Side-chain edits in a nanobody designed against an archaeal signal peptidase I

The target is signal peptidase I, or possibly one domain of it, from an unclassified member of the Euryarchaeota. Enzymes of this family remove signal peptides from exported proteins.

Target sequence: MFPLARFRVVDDSMEPTLKPGDYVVVNRWAYRFRDPREGEVVLLRSPEGPRFLLKRVVNVVDREKVFVLGDNLERSRDSRHFGPVHRSAILGRVLLTAKP

Starting nanobody (VHH): EVQLVESGGGLVQAGGSLRLSCAASGFTVRYSEMGWYRQAPGKQRVVVASITLGGSTNYPDSVKGRFTISRDNAKNTVYLQMNSLKPEDTAVYYCAKIPIYSKYPSHWGQGTQVTVSS

The predicted pose of the binder on its target:
Amino acid sequence: MFPLARFRVVDDSMEPTLKPGDYVVVNRWAYRFRDPREGEVVLLRSPEGPRFLLKRVVNVVDREKVFVLGDNLERSRDSRHFGPVHRSAILGRVLLTAKP
Amino acid sequence: EVQLVESGGGLVQAGGSLRLSCAASGFTVRYSEMGWYRQAPGKQRVVVASITLGGSTNYPDSVKGRFTISRDNAKNTVYLQMNSLKPEDTAVYYCAKIPIYSKYPSHWGQGTQVTVSS
Repeated sequence: MFPLARFRVVDDSMEPTLKPGDYVVVNRWAYRFRDPREGEVVLLRSPEGPRFLLKRVVNVVDREKVFVLGDNLERSRDSRHFGPVHRSAILGRVLLTAKP
Repeated sequence: EVQLVESGGGLVQAGGSLRLSCAASGFTVRYSEMGWYRQAPGKQRVVVASITLGGSTNYPDSVKGRFTISRDNAKNTVYLQMNSLKPEDTAVYYCAKIPIYSKYPSHWGQGTQVTVSS
């Protein structure tokens, strides 16, 4: 059994895919054996402060960096604002969503 | 892993229409900027349509009103509807993926020939 963690979605940056109050199940070992791919939703450490973000990988940059966006383009602060993020900031892959 | 495969090109008389298709794999067109480019013999490859993440479309004056880019997210496919075709539209047409961090396409299809006869 790989290590799973549950996180509550608190903002609207991933709407309509993830809504505030949803839960996500994150595989924290997803990237031990492979790199993130375009289209995957990830949990990552924000480069702008001590918080976690949920974003979608939309480009892979320079082998070690990814460009991430929120699915709610108008309300997401993401790589358009803080640039690509180093893959070491990616904590895991979102596997599934659960409603409360 | 990223692949773009164009289809729908061919020979058409002036005033006719064609619809080009671009089947994408290895990424999701919904979350990508996409473009159609064309290259006539001896000329530079130039953009003829683009679509942003937000769905806004852009066209040069030479094709505006005649060409329409669109996406079908369920099929992961991009289209170019070309109407009122002119002989000067004759070119190889290419589908392109444009990374958000760059203004230059990162991936191209192999192209499809469009020939417009008088």

Residues are numbered sequentially along each chain, without an antibody numbering scheme. The site on the target comprises strand residues Arg56, Val58, Asn59, Val61, Phe67 and Leu69, loop residues Glu38, Gly70, Asp71 and Leu73, and Arg80 in a helix. All structures and outcomes here are computed, and none has been checked by experiment. Each round edits the parent sequence, meaning the best nanobody so far, and is judged against it.

Round 1. Ile100→Leu + Ser102→Asn alters the binder's CDR3, where Ile100 lies against target Phe67 and Leu69 and makes a backbone hydrogen bond to target Asn59, while Ser102 has no lasting contact. The variant ranks better and becomes the parent sequence. Leu100 keeps the same partners and Asn102 finds none, so the contacts do not explain the gain, and neither edit can be credited alone.

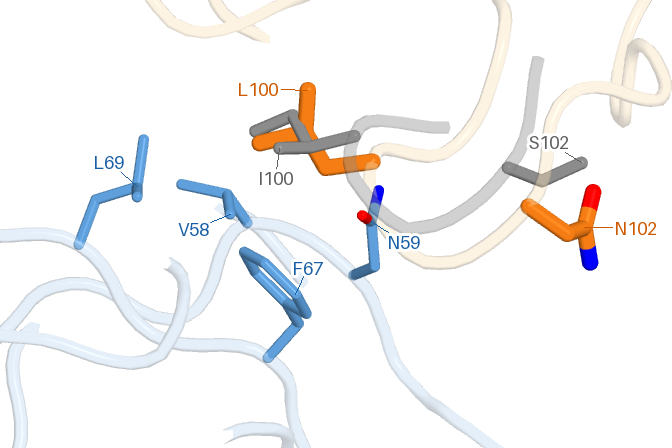
Ile100→Leu + Ser102→Asn, with old side chains in gray, new ones in orange, and target Val58, Asn59, Phe67 and Leu69 in blue. Each close-up shows one of several predicted models, with close polar atoms joined by dashes; the text counts only contacts that most of the models share.

Round 2. Tyr31→Phe + Leu53→Asn changes CDR1 and CDR2. Tyr31 touches target Arg56, Val58 and Asp71, hydrogen bonding to the last, and Leu53 rests on target Leu69 and Leu73. The pair is disfavored by the calculation and dropped. The nanobody can no longer be placed reliably, perhaps because it loses a hydroxyl, sets a polar amide against two leucines, or both.

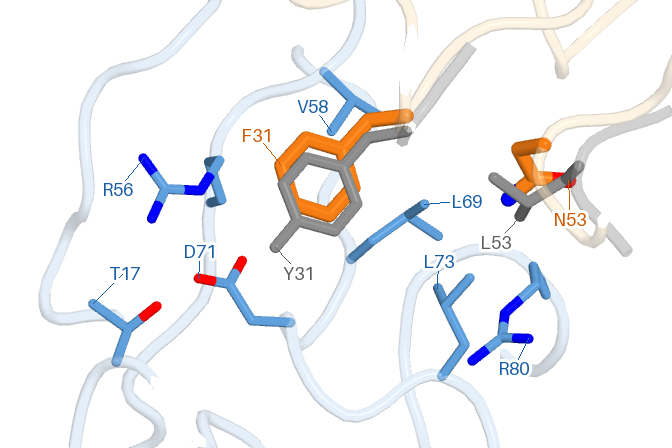
Tyr31→Phe + Leu53→Asn, with target Arg56, Val58, Leu69, Asp71 and Leu73.

Round 3. Pro99→Leu + Leu100→Ile replaces a proline that only grazes target Asn59 and reverts the leucine that contacts target Asn59, Phe67 and Leu69. Predicted affinity is higher, and both edits are kept. Leu99 leans on target Asn59, binder Tyr101 gains a backbone hydrogen bond to it, and Ile100 keeps its own while covering target Val58 and Phe67. Binder Tyr31 loses its bond to target Asp71, and binder Leu53 leaves target Leu69. Removing the proline may let CDR3 fit the target strand more closely, although that edit is not isolated.

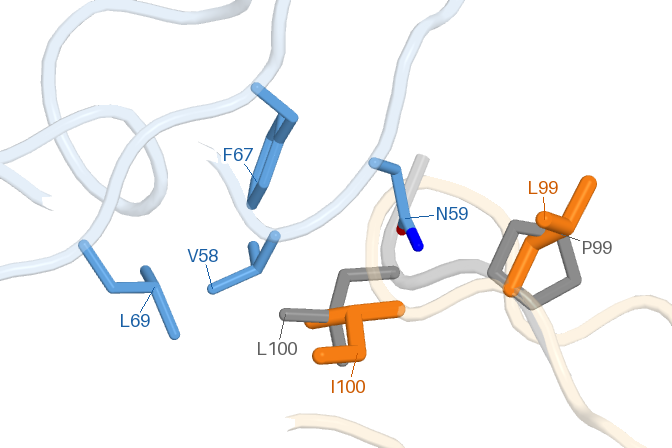
Pro99→Leu + Leu100→Ile, with target Val58, Asn59, Phe67 and Leu69.

Round 4. Tyr31→Thr + Ile100→Val shortens a tyrosine that now touches and hydrogen bonds to target Arg56, and the isoleucine on target Val58 and Phe67. The variant comes out behind in the prediction and is discarded. Thr31 meets target Gly39 and Arg56 without the hydrogen bond, Val100 keeps the same partners, and binder Leu53 loses target Leu73. The smaller side chains probably bury less surface.

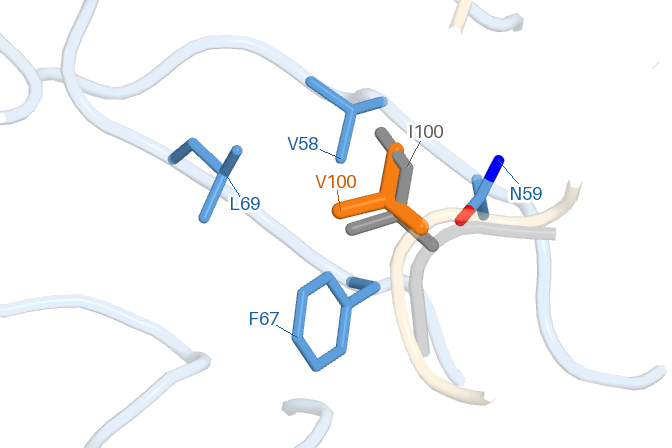
Ile100→Val, with target Val58, Asn59, Phe67 and Leu69.

Round 5. Ser32→Asp + Lys97→Asn concerns target Glu38, which Ser32 brushes and with which Lys97 of CDR3 forms a salt bridge. The result ranks far worse, leaving the parent sequence unchanged. No dependable binding arrangement emerges, plausibly because a positive charge is removed and a negative one added beside the glutamate.

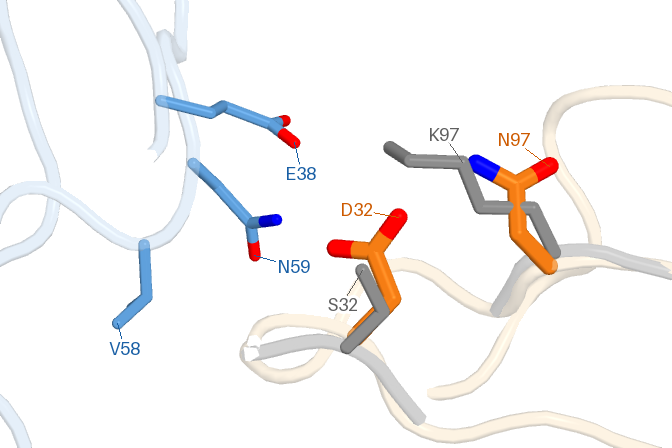
Ser32→Asp + Lys97→Asn, with target Glu38, Val58 and Asn59.

Round 6. Leu53→Ile + Lys97→Asn replaces the leucine on target Leu73 and the lysine paired with target Glu38. Predicted affinity is much lower, and neither edit is kept. The complex is again uncertain. Suspicion falls on the lost salt bridge, which this round shares with the previous one, though the isoleucine could contribute.

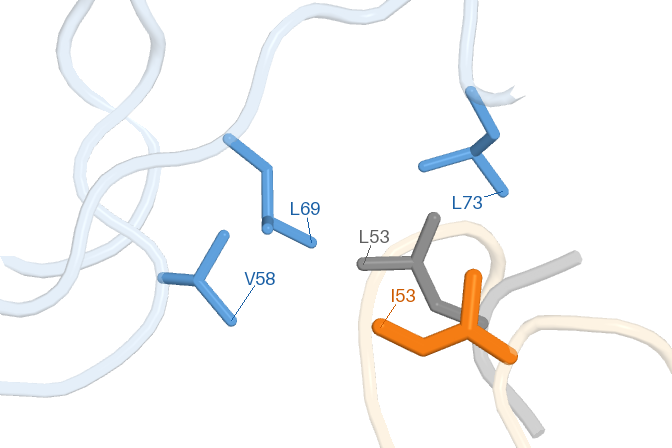
Leu53→Ile, with target Val58, Leu69 and Leu73.

Round 7. Ile100→Pro acts alone on a residue whose side chain covers target Val58 and Phe67 and whose backbone bonds to target Asn59. It is computed to be strongly unfavorable and is rejected. The model offers no trustworthy placement. Proline lacks an amide hydrogen and restricts the backbone, so it likely disrupts the pairing of CDR3 with the target strand.

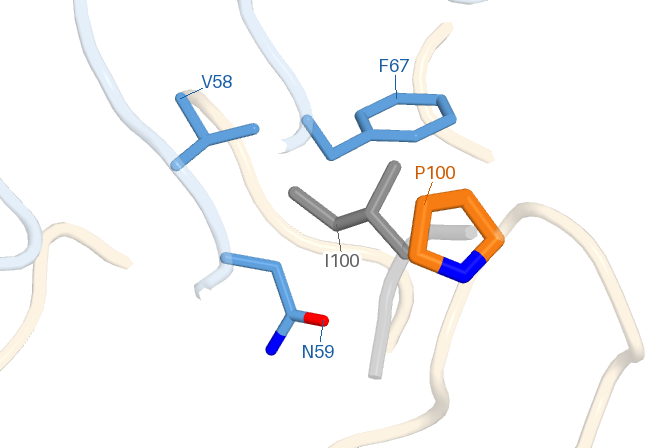
Ile100→Pro, with target Val58, Asn59 and Phe67.

Round 8. Tyr31→Gln exchanges the aromatic residue bonded to target Arg56 for a flexible amide. The variant falls far behind in the prediction, so the tyrosine stays. The nanobody shifts: Gln31 touches target Val58 and Leu69 and hydrogen bonds to target Asp71 and the Gly70 backbone, while binder Ile100 loses target Val58. The new bonds may not repay the cost of burying a polar group beside hydrophobic residues.

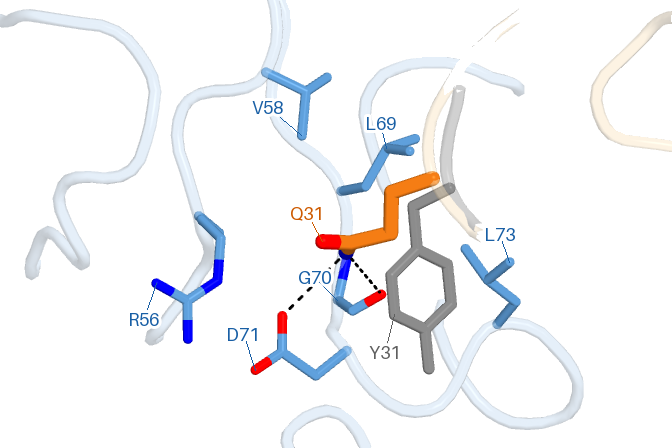
Tyr31→Gln, with target Arg56, Val58, Leu69, Gly70 and Asp71.

Round 9. Ser32→Arg + Gly54→Val enlarges two residues that lightly touch target Glu38 and Leu73, respectively. The calculation strongly disfavors the pair, which is set aside. With no reliable complex to inspect, crowding and the loss of glycine's backbone freedom are only possible explanations.

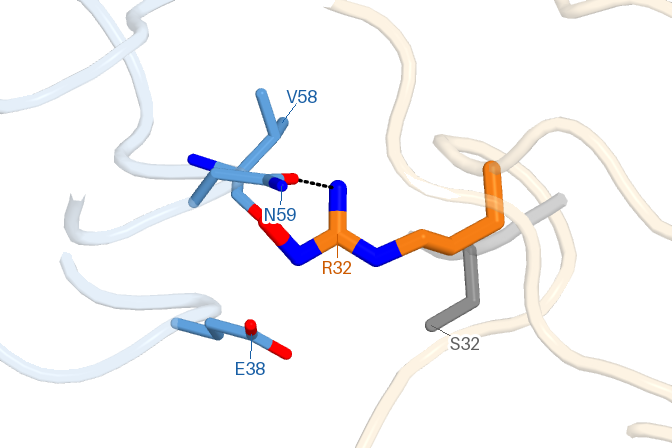
Ser32→Arg, with target Glu38, Val58 and Asn59.

Round 10. Tyr31→Lys + Tyr101→Val removes two aromatic rings, the first on target Arg56 and the second across target Asn59, Val61 and Phe67. The variant ranks far worse and is not retained. Its position on the target is unresolved. Lysine may be repelled by the arginine, and valine may be too small to replace the ring, but these effects cannot be separated.

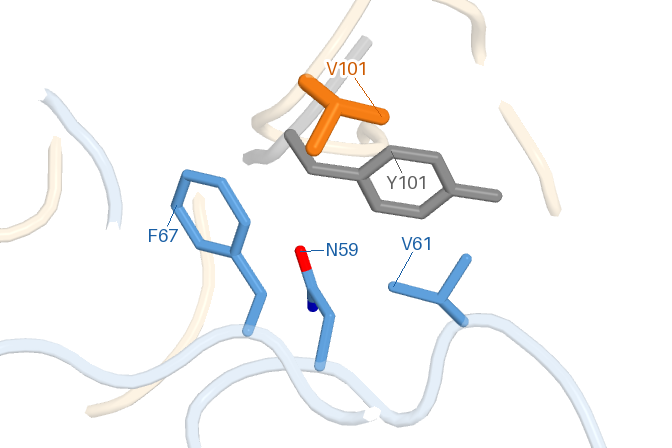
Tyr101→Val, with target Asn59, Val61 and Phe67.

Round 11. Tyr31→Phe + Leu53→Tyr edits the residues that contact target Arg56 and Leu73, respectively. Predicted affinity is essentially unchanged, and the parent sequence stands. Phe31 stays on target Arg56 without a hydrogen bond, while Tyr53 spreads over target Val58, Leu69 and Leu73 and bonds to target Asp71. Gains and losses may cancel, or both edits may matter little.

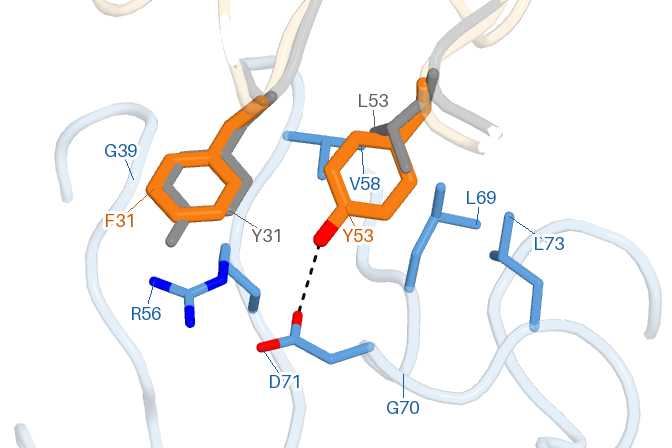
Tyr31→Phe + Leu53→Tyr, with target Arg56, Val58, Leu69, Asp71 and Leu73.

Round 12. Tyr31→Leu puts an aliphatic side chain in place of the tyrosine that lies against and bonds to target Arg56. This edit is favored by the calculation and enters the parent sequence. Leu31 settles among target Val58, Leu69, Asp71 and Leu73. Binder Arg30 gains a hydrogen bond to the target Asp71 backbone and binder Leu53 regains target Leu69, although binder Ile100 loses target Val58 and binder Tyr101 its backbone bond to target Asn59. Glutamine reaches much the same patch in round 8, so the contrast suggests that this surface prefers a nonpolar partner.

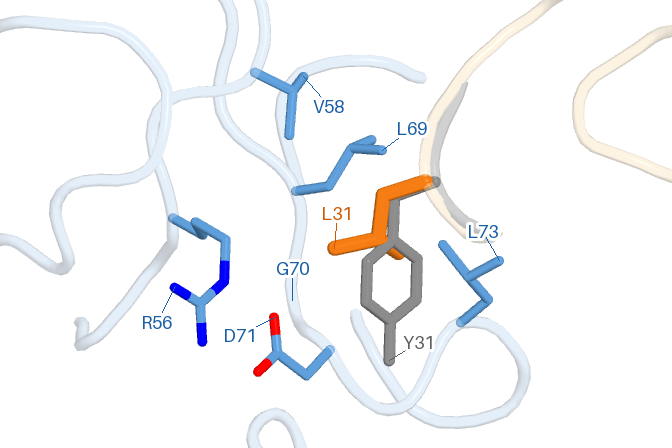
Tyr31→Leu, with target Arg56, Val58, Leu69, Asp71 and Leu73.

Round 13. Lys97→Asn, now on its own, replaces the salt-bridge partner of target Glu38. Predicted affinity is far lower, and the lysine is retained. The variant has no well-defined binding mode, presumably because a short, neutral amide cannot replace the charge pair. This edit could by itself account for the losses in rounds 5 and 6, leaving its companions there unjudged.

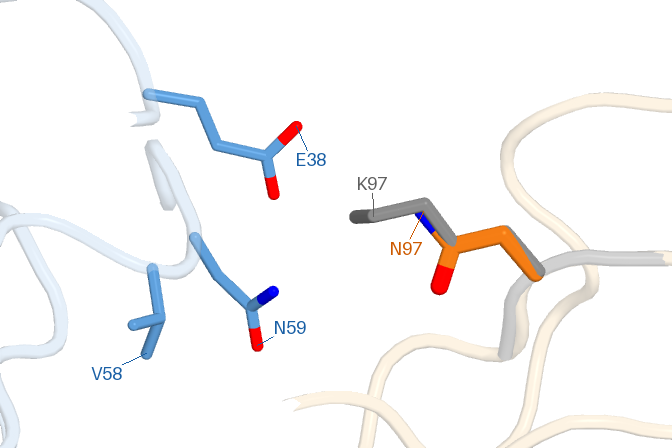
Lys97→Asn, with target Glu38, Val58 and Asn59.

Round 14. Glu33→Asp + Tyr104→Asn changes a CDR1 and a CDR3 residue, neither in persistent contact with the target. The pair comes out ahead in the prediction and is carried forward. The new residues make no steady contact either, so the interface offers no direct explanation. An effect on loop shape is possible.

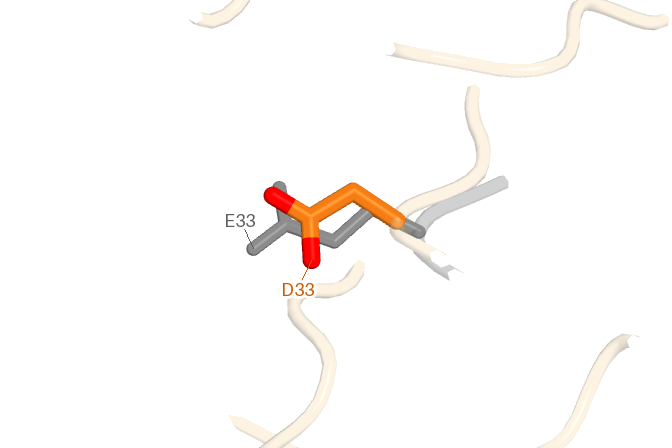
Glu33→Asp, with no target residue near enough to be drawn.

Round 15. Leu53→Trp + Leu99→His substitutes aromatic rings for the leucines on target Leu73 and Asn59, respectively. The combination is computed to be highly unfavorable, and both leucines remain. No convincing complex forms in the model. Either ring might fit poorly into a space that accommodates leucine.

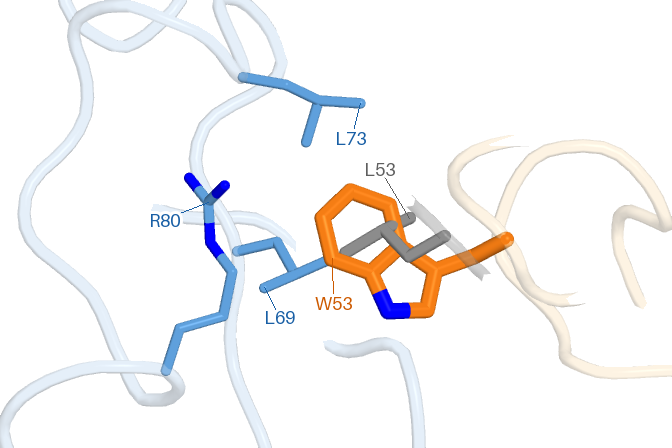
Leu53→Trp, with target Leu69, Leu73 and Arg80.

Round 16. Leu53→Tyr + Leu99→Asn revisits the same contacts with target Leu73 and Asn59. The variant ranks far worse and is dropped. Tyr53 reaches target Leu69, Leu73 and Arg80, and Asn99 stays on target Asn59 while bonding to the target Val60 backbone. Binder Ile100 gains packing against target Asn59, whereas binder Tyr101 trades its packing there for target Pro84. The added contacts do not explain the loss. Because Tyr53 is tolerated in round 11, Asn99 is the likelier cause, though the surrounding sequence differs.

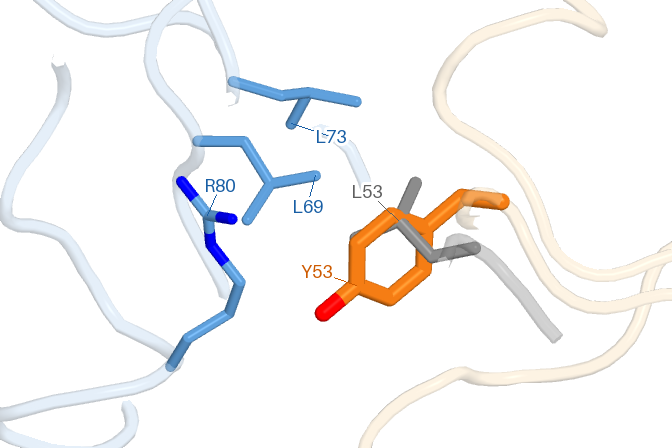
Leu53→Tyr, with target Leu69, Leu73 and Arg80.

Round 17. Lys97→Arg + Tyr101→His changes the partner of target Glu38 and the tyrosine that covers target Asn59, Val61 and Phe67, which in this parent sequence again has its backbone bond to Asn59. The calculation strongly disfavors the pair, and it is not adopted. Arg97 preserves the salt bridge and adds a bond to the target Val58 backbone. His101 still touches target Val61 and Phe67 and hydrogen bonds to target Asn59, but loses the packing and backbone bond there. A poorer fit of histidine is plausible, although the bulkier arginine may also be responsible.

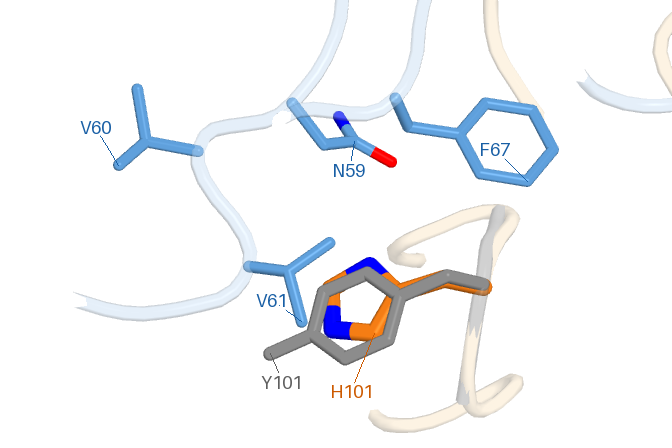
Tyr101→His, with target Asn59, Val60, Val61 and Phe67.

The best design overall is that of round 14, which ranks far better than the starting nanobody. It carries Tyr31→Leu + Glu33→Asp + Pro99→Leu + Ser102→Asn + Tyr104→Asn, with position 100 back at isoleucine, and its interface is predicted with confidence.

Final sequence: EVQLVESGGGLVQAGGSLRLSCAASGFTVRLSDMGWYRQAPGKQRVVVASITLGGSTNYPDSVKGRFTISRDNAKNTVYLQMNSLKPEDTAVYYCAKILIYNKNPSHWGQGTQVTVSS

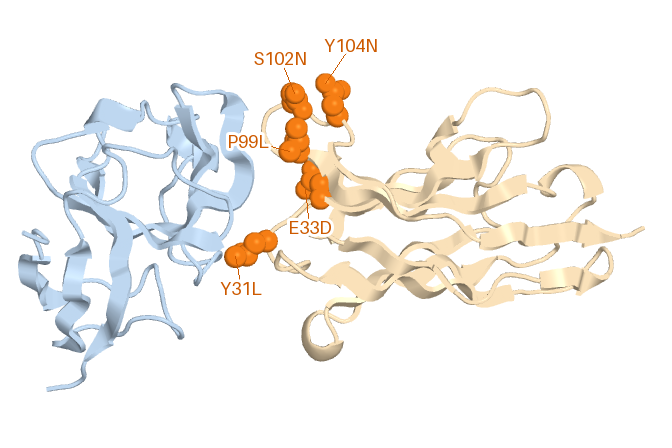
The whole final complex, with the target in pale blue, the binder in pale orange, and side chains that differ from the start as orange spheres.

The predictions favor a binder that combines a charge pair, backbone hydrogen bonds and hydrophobic packing. Binder Lys97 supplies the charge opposite target Glu38: every variant with asparagine there ranks far worse, and arginine is tested only within a disfavored pair. Binder Leu99, Ile100 and Tyr101 gather around target Asn59, the last two bonding to it through their backbones and together covering target Val61 and Phe67. The calculation favors leucine at 99, isoleucine or leucine at 100, and tyrosine at 101. Proline at 100 is strongly disfavored, as are the pairs that replace Leu99 or Tyr101.

On the patch formed by target Val58, Leu69 and Leu73, the predictions favor nonpolar leucine at binder position 31 over tyrosine, and strongly disfavor glutamine. Beside it, binder Arg30 bonds to the target Asp71 backbone and binder Leu53 rests on target Leu73. No variant that replaces Leu53 comes out ahead, and enlarging binder Ser32 and Gly54 together is computed to be costly. Binder Asp33, Asn102 and Asn104 belong to favored pairs but have no evident role at the interface. Extra hydrogen bonds alone are a poor guide here, since several variants gain them and still have much lower predicted affinity.